# Designing a minibinder for a Phycisphaerales HEAT repeat protein

The target is a HEAT repeat domain-containing protein from Phycisphaerales, possibly just one domain of it.

Target sequence: MLRTTVVSIFTFALLTGTPVGCAPKVKVKPDFDSAVPQDRLAAVAKARRINDESAVEPLIRMLASDDPLMRLVASDTLVQITGEDFGYDPAANETERREAAERWTSWYTSQKDAPSGRAGL

Starting binder sequence: MKELIDQVEDPKFKEFIEGKVEELDRLAEEEGEDVSKEKEQIAQIVQAYRIAKEMDDERRQMLIDIVRKRHKGKVKDAAEFFIKRLEQ

The two are predicted to dock like this:
Amino acid sequence: MLRTTVVSIFTFALLTGTPVGCAPKVKVKPDFDSAVPQDRLAAVAKARRINDESAVEPLIRMLASDDPLMRLVASDTLVQITGEDFGYDPAANETERREAAERWTSWYTSQKDAPSGRAGL
Amino acid sequence: MKELIDQVEDPKFKEFIEGKVEELDRLAEEEGEDVSKEKEQIAQIVQAYRIAKEMDDERRQMLIDIVRKRHKGKVKDAAEFFIKRLEQ
């Protein structure tokens, strides 16, 4: 399904030969590593919806984002998924944010030693 | 875009966003203008709305302040409508 607007999405060359009747398409794909903000927000929204514990690591990375919106949604989502908050404040200065993010990283690393959740970092 | 809008549970917000996308499409057709940036901003606003509904009042207000400052121009009305729906 891919939530497809099948006509438009499956034809990446669609605009070269497709009749004009299609609205311009902005495709949003959940992707924590996308340069495109709506893809990152979609990844956060998905992680919240399915309570995705595998998203904890990329959410912790997002705490270092230069985009205050990404920092805010990442920190809130981490609290929702894990129940921890480690004092991270997305509106704090860079030093305070970095120190809190390091507490998140340390906690996550210690979880890896106990549970079998975080492979591949 | 349609998949994203279909996930909006608030019928007034959904209807407004659908209308906004139609307006942008009409503008592109009539003026040949590239509205892809505006549509990307709409997508950001919709995703932010879905997340903000689950936030406590303090964090939701922080998100509202960011959205209000970020989204200007042709999408400013969408940002203001977003704020109105969250404050209800």

All structures and binding effects described here were computed, not observed in an experiment.

## Helices 3 and 4 and the loop between them

Round 1 gave the binder glutamate in place of Gln7, phenylalanine in place of Met55 and valine in place of Ile66. Gln7, in helix 1, had no steady target contact. Met55, in the loop, touched the target's Val73 and Asp76, and Ile66, in helix 4, its Pro68 and Leu69. Predicted binding was about unchanged, so the starting sequence remained the working design. Phe55 also reached the target's Leu72, while the binder's Leu63 lost target Leu69, perhaps an even trade.

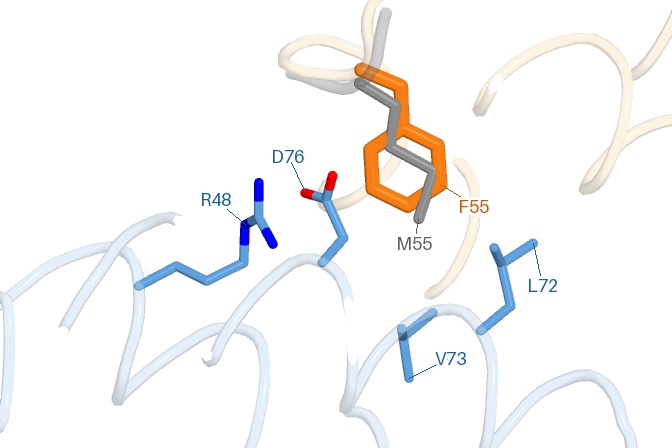
Phenylalanine (new, orange) in place of Met55 (old, gray), with the target's Arg48, Leu72, Val73 and Asp76 in blue. Here and below, any dashes link polar atoms that lie close in one sampled model; some don't hold up in repeat predictions, and the text doesn't count them.

Round 2 tried arginine in place of Lys39 and leucine in place of Glu40, both in helix 3, and phenylalanine in place of Leu63 in helix 4. Lys39 and Glu40 had touched the target's Val26, Glu40 also its Gln38, and Leu63 its Leu69 and Leu72. The set was computed to be unfavorable and was dropped. The binder shifted, and although Phe63 added target Val73, both helix 3 positions left Val26, which may have cost more.

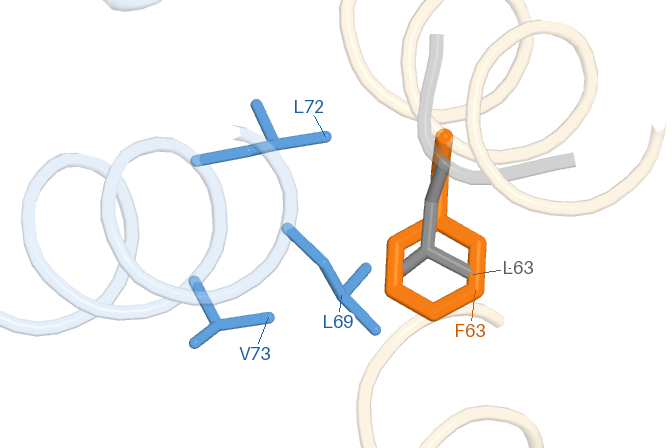
Phenylalanine in place of Leu63, with the target's Leu69, Leu72 and Val73.

Round 3 used leucine in place of Glu40 again, with glutamate in place of Gln44 and lysine in place of Arg59. Gln44 had rested on the target's Pro37, Gln38 and Leu41. Arg59, in helix 4, had touched its Leu72, hydrogen-bonded to Ser75 and formed a salt bridge with Asp76. Predicted binding was essentially unchanged, and nothing was kept. Leu40 retained the old contacts, Glu44 moved to target Leu69, and Lys59 preserved the salt bridge without the hydrogen bond, suggesting that bond was dispensable.

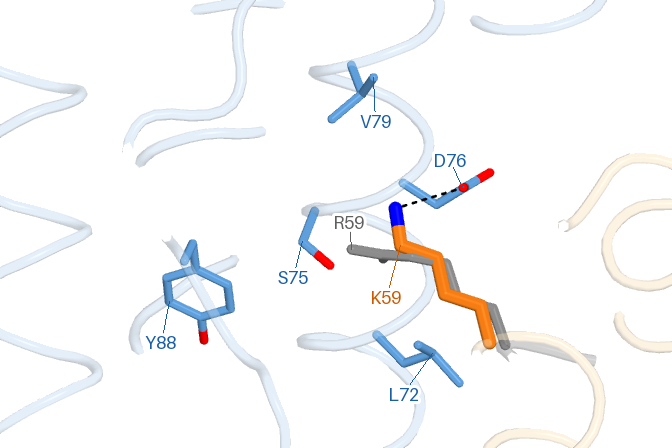
Lysine in place of Arg59, with the target's Leu72, Ser75, Asp76 and Val79.

## Along helix 3

Round 4 combined glutamate in place of Gln44, tyrosine in place of Gln47 and glycine in place of Glu54. Gln44 had lain on the target's Pro37, Gln38 and Leu41, Gln47 on its Leu41 and Ala42, and Glu54 had paired with its Arg48. Predicted binding improved, and this became the working design.

The binder moved, and none of the new residues held a steady contact. Its Arg50 no longer sat near the target's Arg49, so relief of charge repulsion may have helped. Glu44 had brought no gain in round 3, but with different partners, so no single swap could be credited.

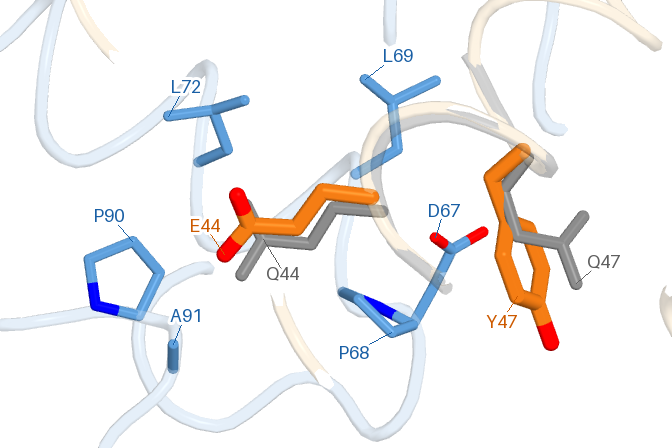
Tyrosine in place of Gln47 and glutamate in place of Gln44, with target Pro68, Leu69 and Leu72, the old binder laid onto the new pose.

Round 5 introduced alanine in place of Lys37, asparagine in place of Glu40 and histidine in place of Arg70, none of which had a steady contact in the new working design. Predicted binding was sharply reduced, and the swaps were discarded. Asn40 hydrogen-bonded to the target's Gln38 and His70 touched its Pro68, but the shifted pose returned binder Arg50 to target Arg49, possibly restoring the repulsion.

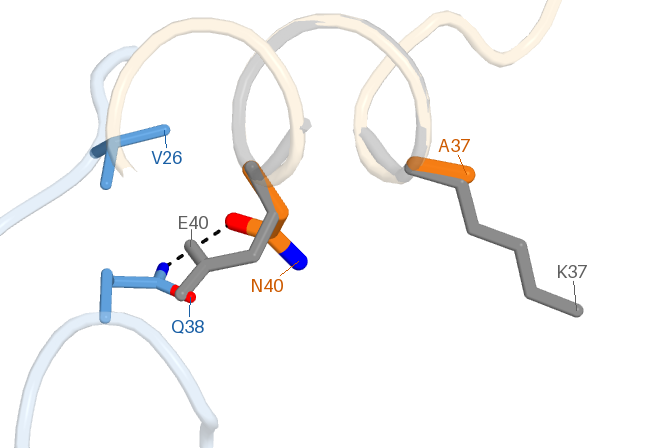
Asparagine in place of Glu40 and alanine in place of Lys37, with target Val26 and Gln38, the old binder laid onto the new pose.

Round 6 brought lysine in place of Glu44, valine in place of Ile51 and tryptophan in place of Lys69 in helix 4. Only Ile51 had touched the target, grazing its Leu41. This was computed to be highly unfavorable and went no further. No reliable binding arrangement emerged, so contacts could not separate the charge reversal from the size changes.

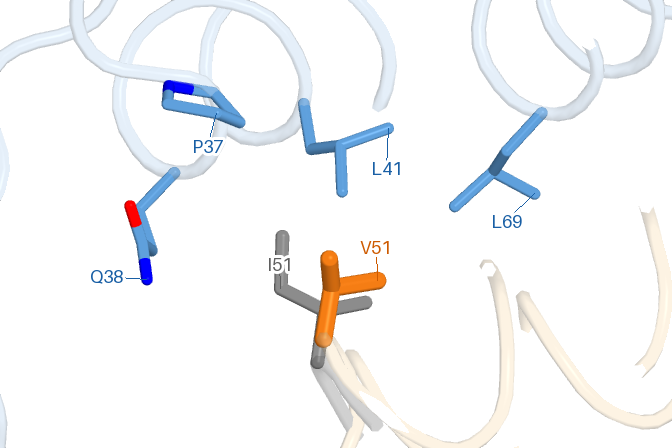
Valine in place of Ile51, laid onto the earlier pose, with target Pro37, Gln38, Leu41 and Leu69.

In round 7, the binder took isoleucine in place of Glu44, proline in place of Ala48 and alanine in place of Gly54, all positions without steady contacts. Predicted binding was reduced, so the working design stood. In a shifted pose, Ile44 met the target's Pro68, Leu72, Pro90 and Ala91, and Pro48 its Leu69. Proline lacks the backbone hydrogen a helix needs, which may have outweighed the added packing.

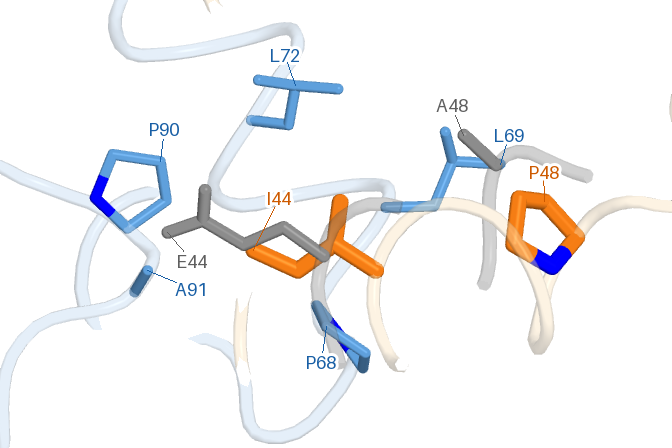
Isoleucine in place of Glu44 and proline in place of Ala48, with target Pro68, Leu69, Leu72, Pro90 and Ala91.

## Positions 54 and 69

Round 8 tested methionine in place of Gly54, methionine in place of Leu63 and histidine in place of Lys69. Of these, only Leu63 had a steady partner, the target's Leu69. Predicted binding was greatly reduced, and the set was rejected. The binder shifted, Met63 added target Val73, His69 brushed target Asp76, and Met54 found no partner. These contacts did not explain the loss.

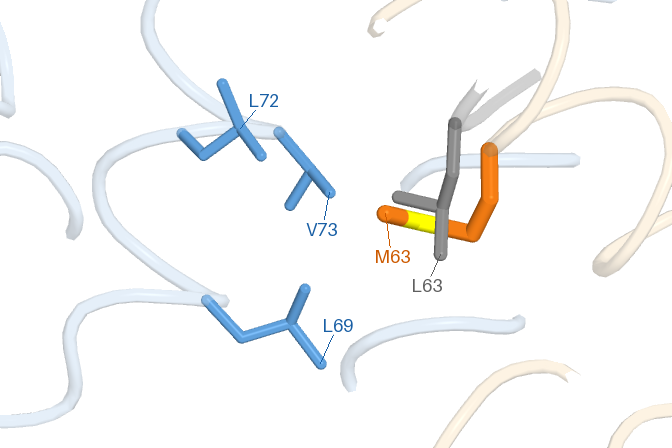
Methionine in place of Leu63, with the target's Leu69, Leu72 and Val73.

Round 9 put aspartate in place of Glu40, leucine in place of Gly54 and arginine in place of Lys69, none previously in steady contact. The combination was computed to be strongly unfavorable and was abandoned. After a shift, Asp40 and Leu54 only skimmed the target's Ala91 and Gln38, respectively. Arg69 formed a salt bridge with target Asp76 but also approached target Arg48, whose like charge may have offset it.

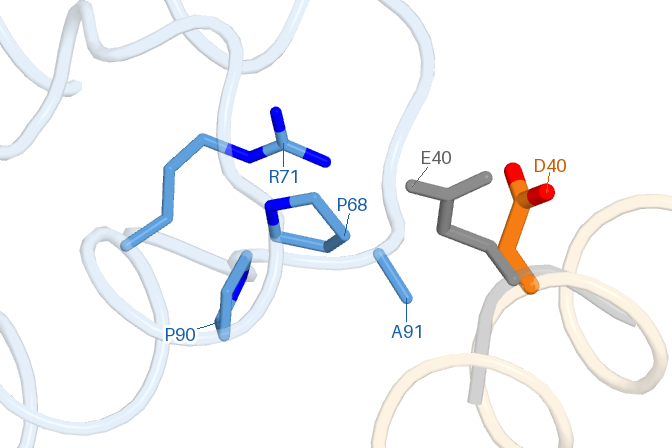
Aspartate in place of Glu40, with the target's Pro68, Arg71, Pro90 and Ala91.

## Charged positions on both helices

Round 10 made the side chains smaller: glycine in place of Ala43, aspartate in place of Glu44 and, in helix 4, asparagine in place of Glu58. None had held a steady contact. Predicted binding was much reduced, and the working design stayed. Gly43 grazed the target's Gln38 and Asp44 touched its Leu41, while the shift brought binder Arg50 back near target Arg49. Besides that repulsion, all three replacements suit helices less well and may have loosened the fold.

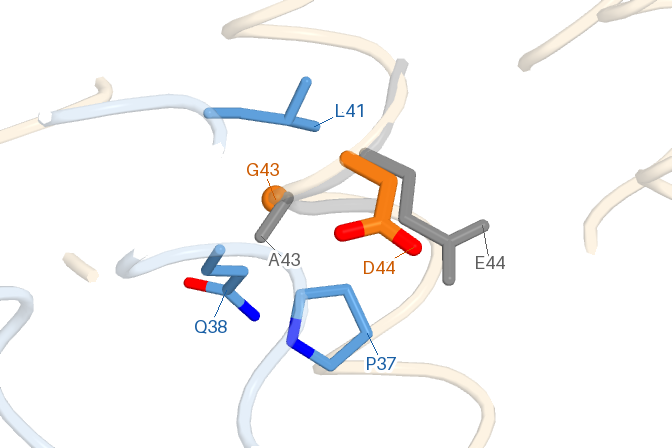
Aspartate in place of Glu44 and glycine in place of Ala43, with target Pro37, Gln38 and Leu41, the old binder laid onto the new pose.

Next, round 11 gave the binder arginine in place of Ala48, arginine in place of Lys69 and serine in place of Arg70, again at sites lacking steady partners. The result was computed to be very unfavorable and was set aside. The binder could not be placed with confidence. Crowding at position 48 was one possible cause, though no contacts confirmed it.

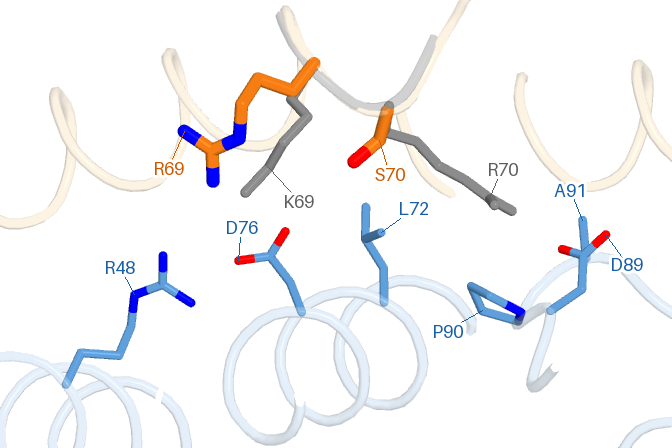
Serine in place of Arg70 and arginine in place of Lys69, laid onto the earlier pose, with target Arg48, Leu72 and Asp76.

Round 12 tried methionine in place of Lys37, tyrosine in place of Gln41 and isoleucine in place of Gly54, all helix 3 residues without steady contacts. Predicted binding was steeply reduced, and none was retained. There was no dependable pose to inspect. Every set replacing Gly54 had now lost ground, hinting that a side chain there was unwelcome.

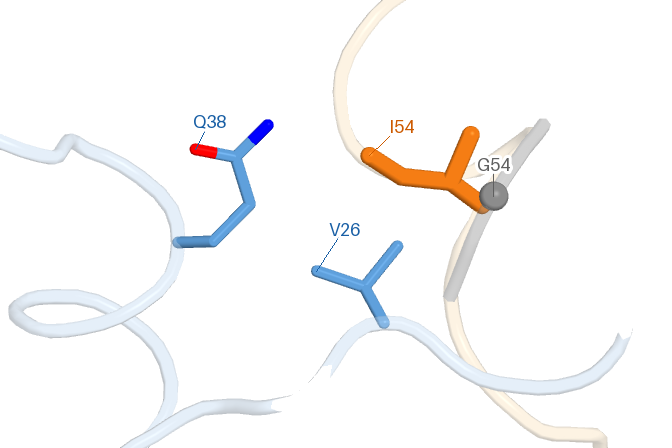
Isoleucine in place of Gly54, laid onto the earlier pose, with target Val26 and Gln38.

Round 13 paired leucine in place of Lys37 with two loop swaps, alanine in place of Met55 and glutamate in place of Asp56. None had been touching the target steadily. These were computed to be unfavorable and were left behind. The binder shifted, with Ala55 just reaching the target's Gln38 and Leu37 its Asp89. Leucine cannot pair with an acid as lysine can, which may have contributed.

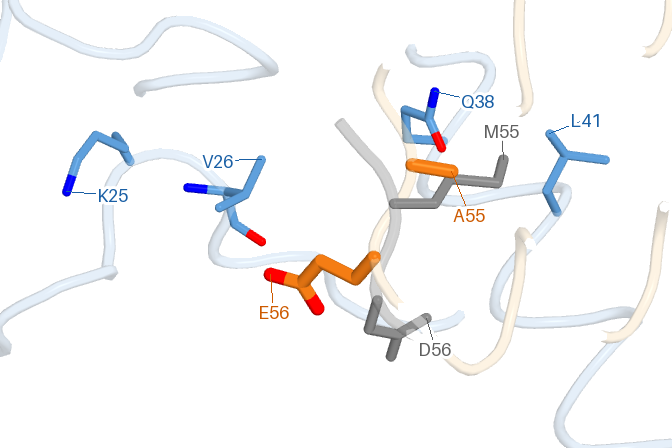
Alanine in place of Met55 and glutamate in place of Asp56, with target Lys25, Val26, Gln38 and Leu41.

## Positions 40 and 44, together with helix 4

In round 14, the binder received alanine in place of Glu40, arginine in place of Ala48 and glutamine in place of Glu58, all without steady contacts beforehand. Predicted binding was severely reduced, so the set was dropped. As in round 11, arginine at binder position 48 coincided with an uncertain pose, making it a suspect.

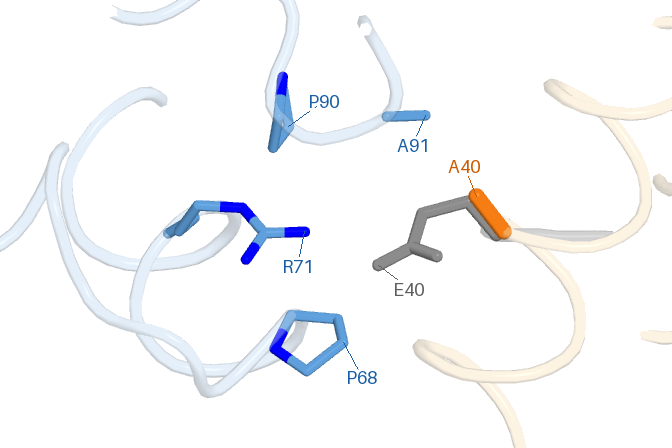
Alanine in place of Glu40, laid onto the earlier pose, with target Pro68, Arg71, Pro90 and Ala91.

Round 15 used leucine in place of Gln41, phenylalanine in place of Glu44 and, in helix 4, glycine in place of Met62. None had a steady partner. The swaps were computed to be markedly unfavorable and were not kept. No trustworthy pose formed; a glycine within helix 4 may have weakened it.

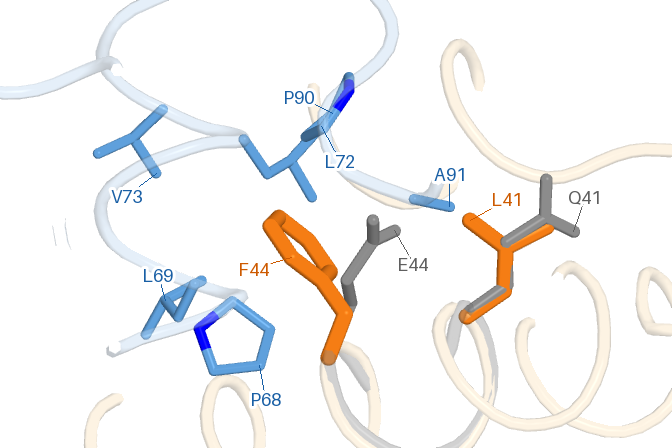
Phenylalanine in place of Glu44 and leucine in place of Gln41, laid onto the earlier pose, with target Pro68, Leu69 and Leu72.

Round 16 introduced lysine in place of Glu44, arginine in place of Lys69 and lysine in place of Arg70, none previously in steady contact. Predicted binding was heavily reduced, leaving the working design as it was. The pose was again unresolved. The charge reversal at 44, shared with round 6, was a plausible cause, though arginine at 69 had also appeared in unfavorable sets.

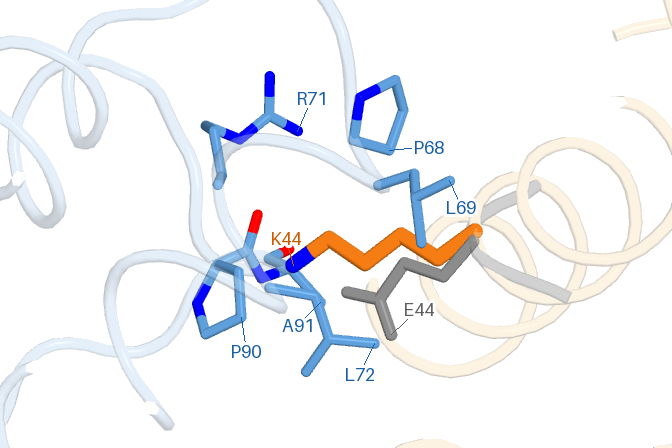
Lysine in place of Glu44, laid onto the earlier pose, with target Pro68, Leu69, Arg71 and Leu72.

Round 17 tested proline in place of Glu44, isoleucine in place of Glu58 and glutamine in place of Met62, also without steady partners. This set was computed to be deeply unfavorable and was discarded. The binder docked differently, with Pro44 on the target's Asp76 and Gln62 brushing its Leu69. Proline may have distorted helix 3.

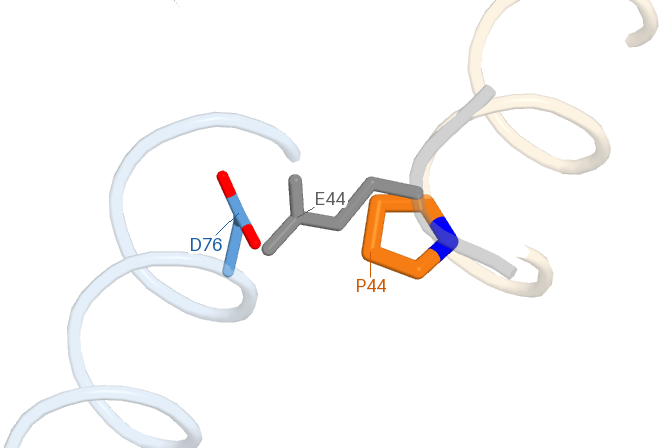
Proline in place of Glu44, with target Asp76, the old binder laid onto the new pose.

Round 18 brought glutamine in place of Glu40, leucine in place of Arg59 and tyrosine in place of Lys69. None had a steady contact in the working design. Predicted binding improved, and all three were kept.

The binder shifted, setting its Gln40 and Gln41 against the target's Ala91, and Leu59 against target Ala42. Tyr69 grazed target Asp76, while binder Arg70 gained a salt bridge to it. Leucine plausibly suited the small, nonpolar Ala42 better than arginine, and glutamine avoided a negative charge near the target's Asp89, but neither was tested alone.

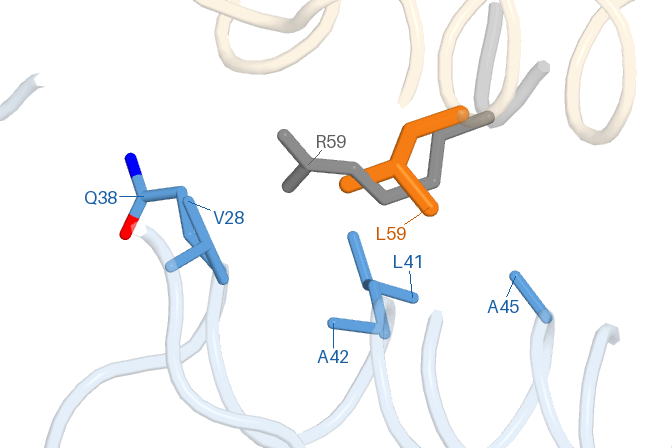
Leucine in place of Arg59, with the target's Gln38, Leu41, Ala42 and Ala45.

## What this target wants from a binder

The best design combined the swaps of rounds 4 and 18. Its predicted binding was far better than the start's, with a confidently modelled interface.

Final binder sequence: MKELIDQVEDPKFKEFIEGKVEELDRLAEEEGEDVSKEKQQIAEIVYAYRIAKGMDDELRQMLIDIVRYRHKGKVKDAAEFFIKRLEQ

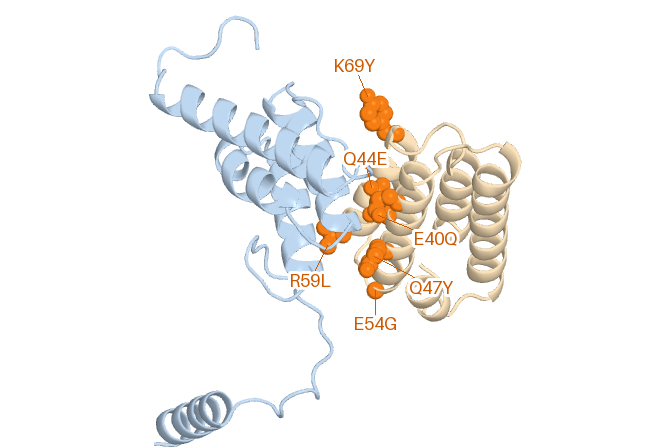
The final complex, with the target pale blue, the binder pale orange and side chains changed from the start as orange spheres.

The predictions favored a nonpolar center. The binder's Ile51, Met55, Leu59 and Met62 covered the target helix carrying Leu41, Ala42, Val44 and Ala45. Binder Tyr47, Ala48, Leu63 and Ile66, joined by Glu44 and His71, covered the target's Pro68, Leu69, Leu72 and Val73.

Around that center, the predictions favored complementary charges: binder Lys37 with target Asp89, binder Glu58 with target Arg49, and binder Arg70 with target Asp76. Neutral glutamines at binder positions 40 and 41 lay against target Ala91.

They also favored keeping the binder's Glu44, a small residue at 48 and Gly54, since every set replacing one of these fared worse. They argued against proline within helix 3, shrinking or adding polarity at Met62, and poses bringing binder Arg50 near target Arg49. Because swaps always came in groups, these preferences remain inferences about individual positions.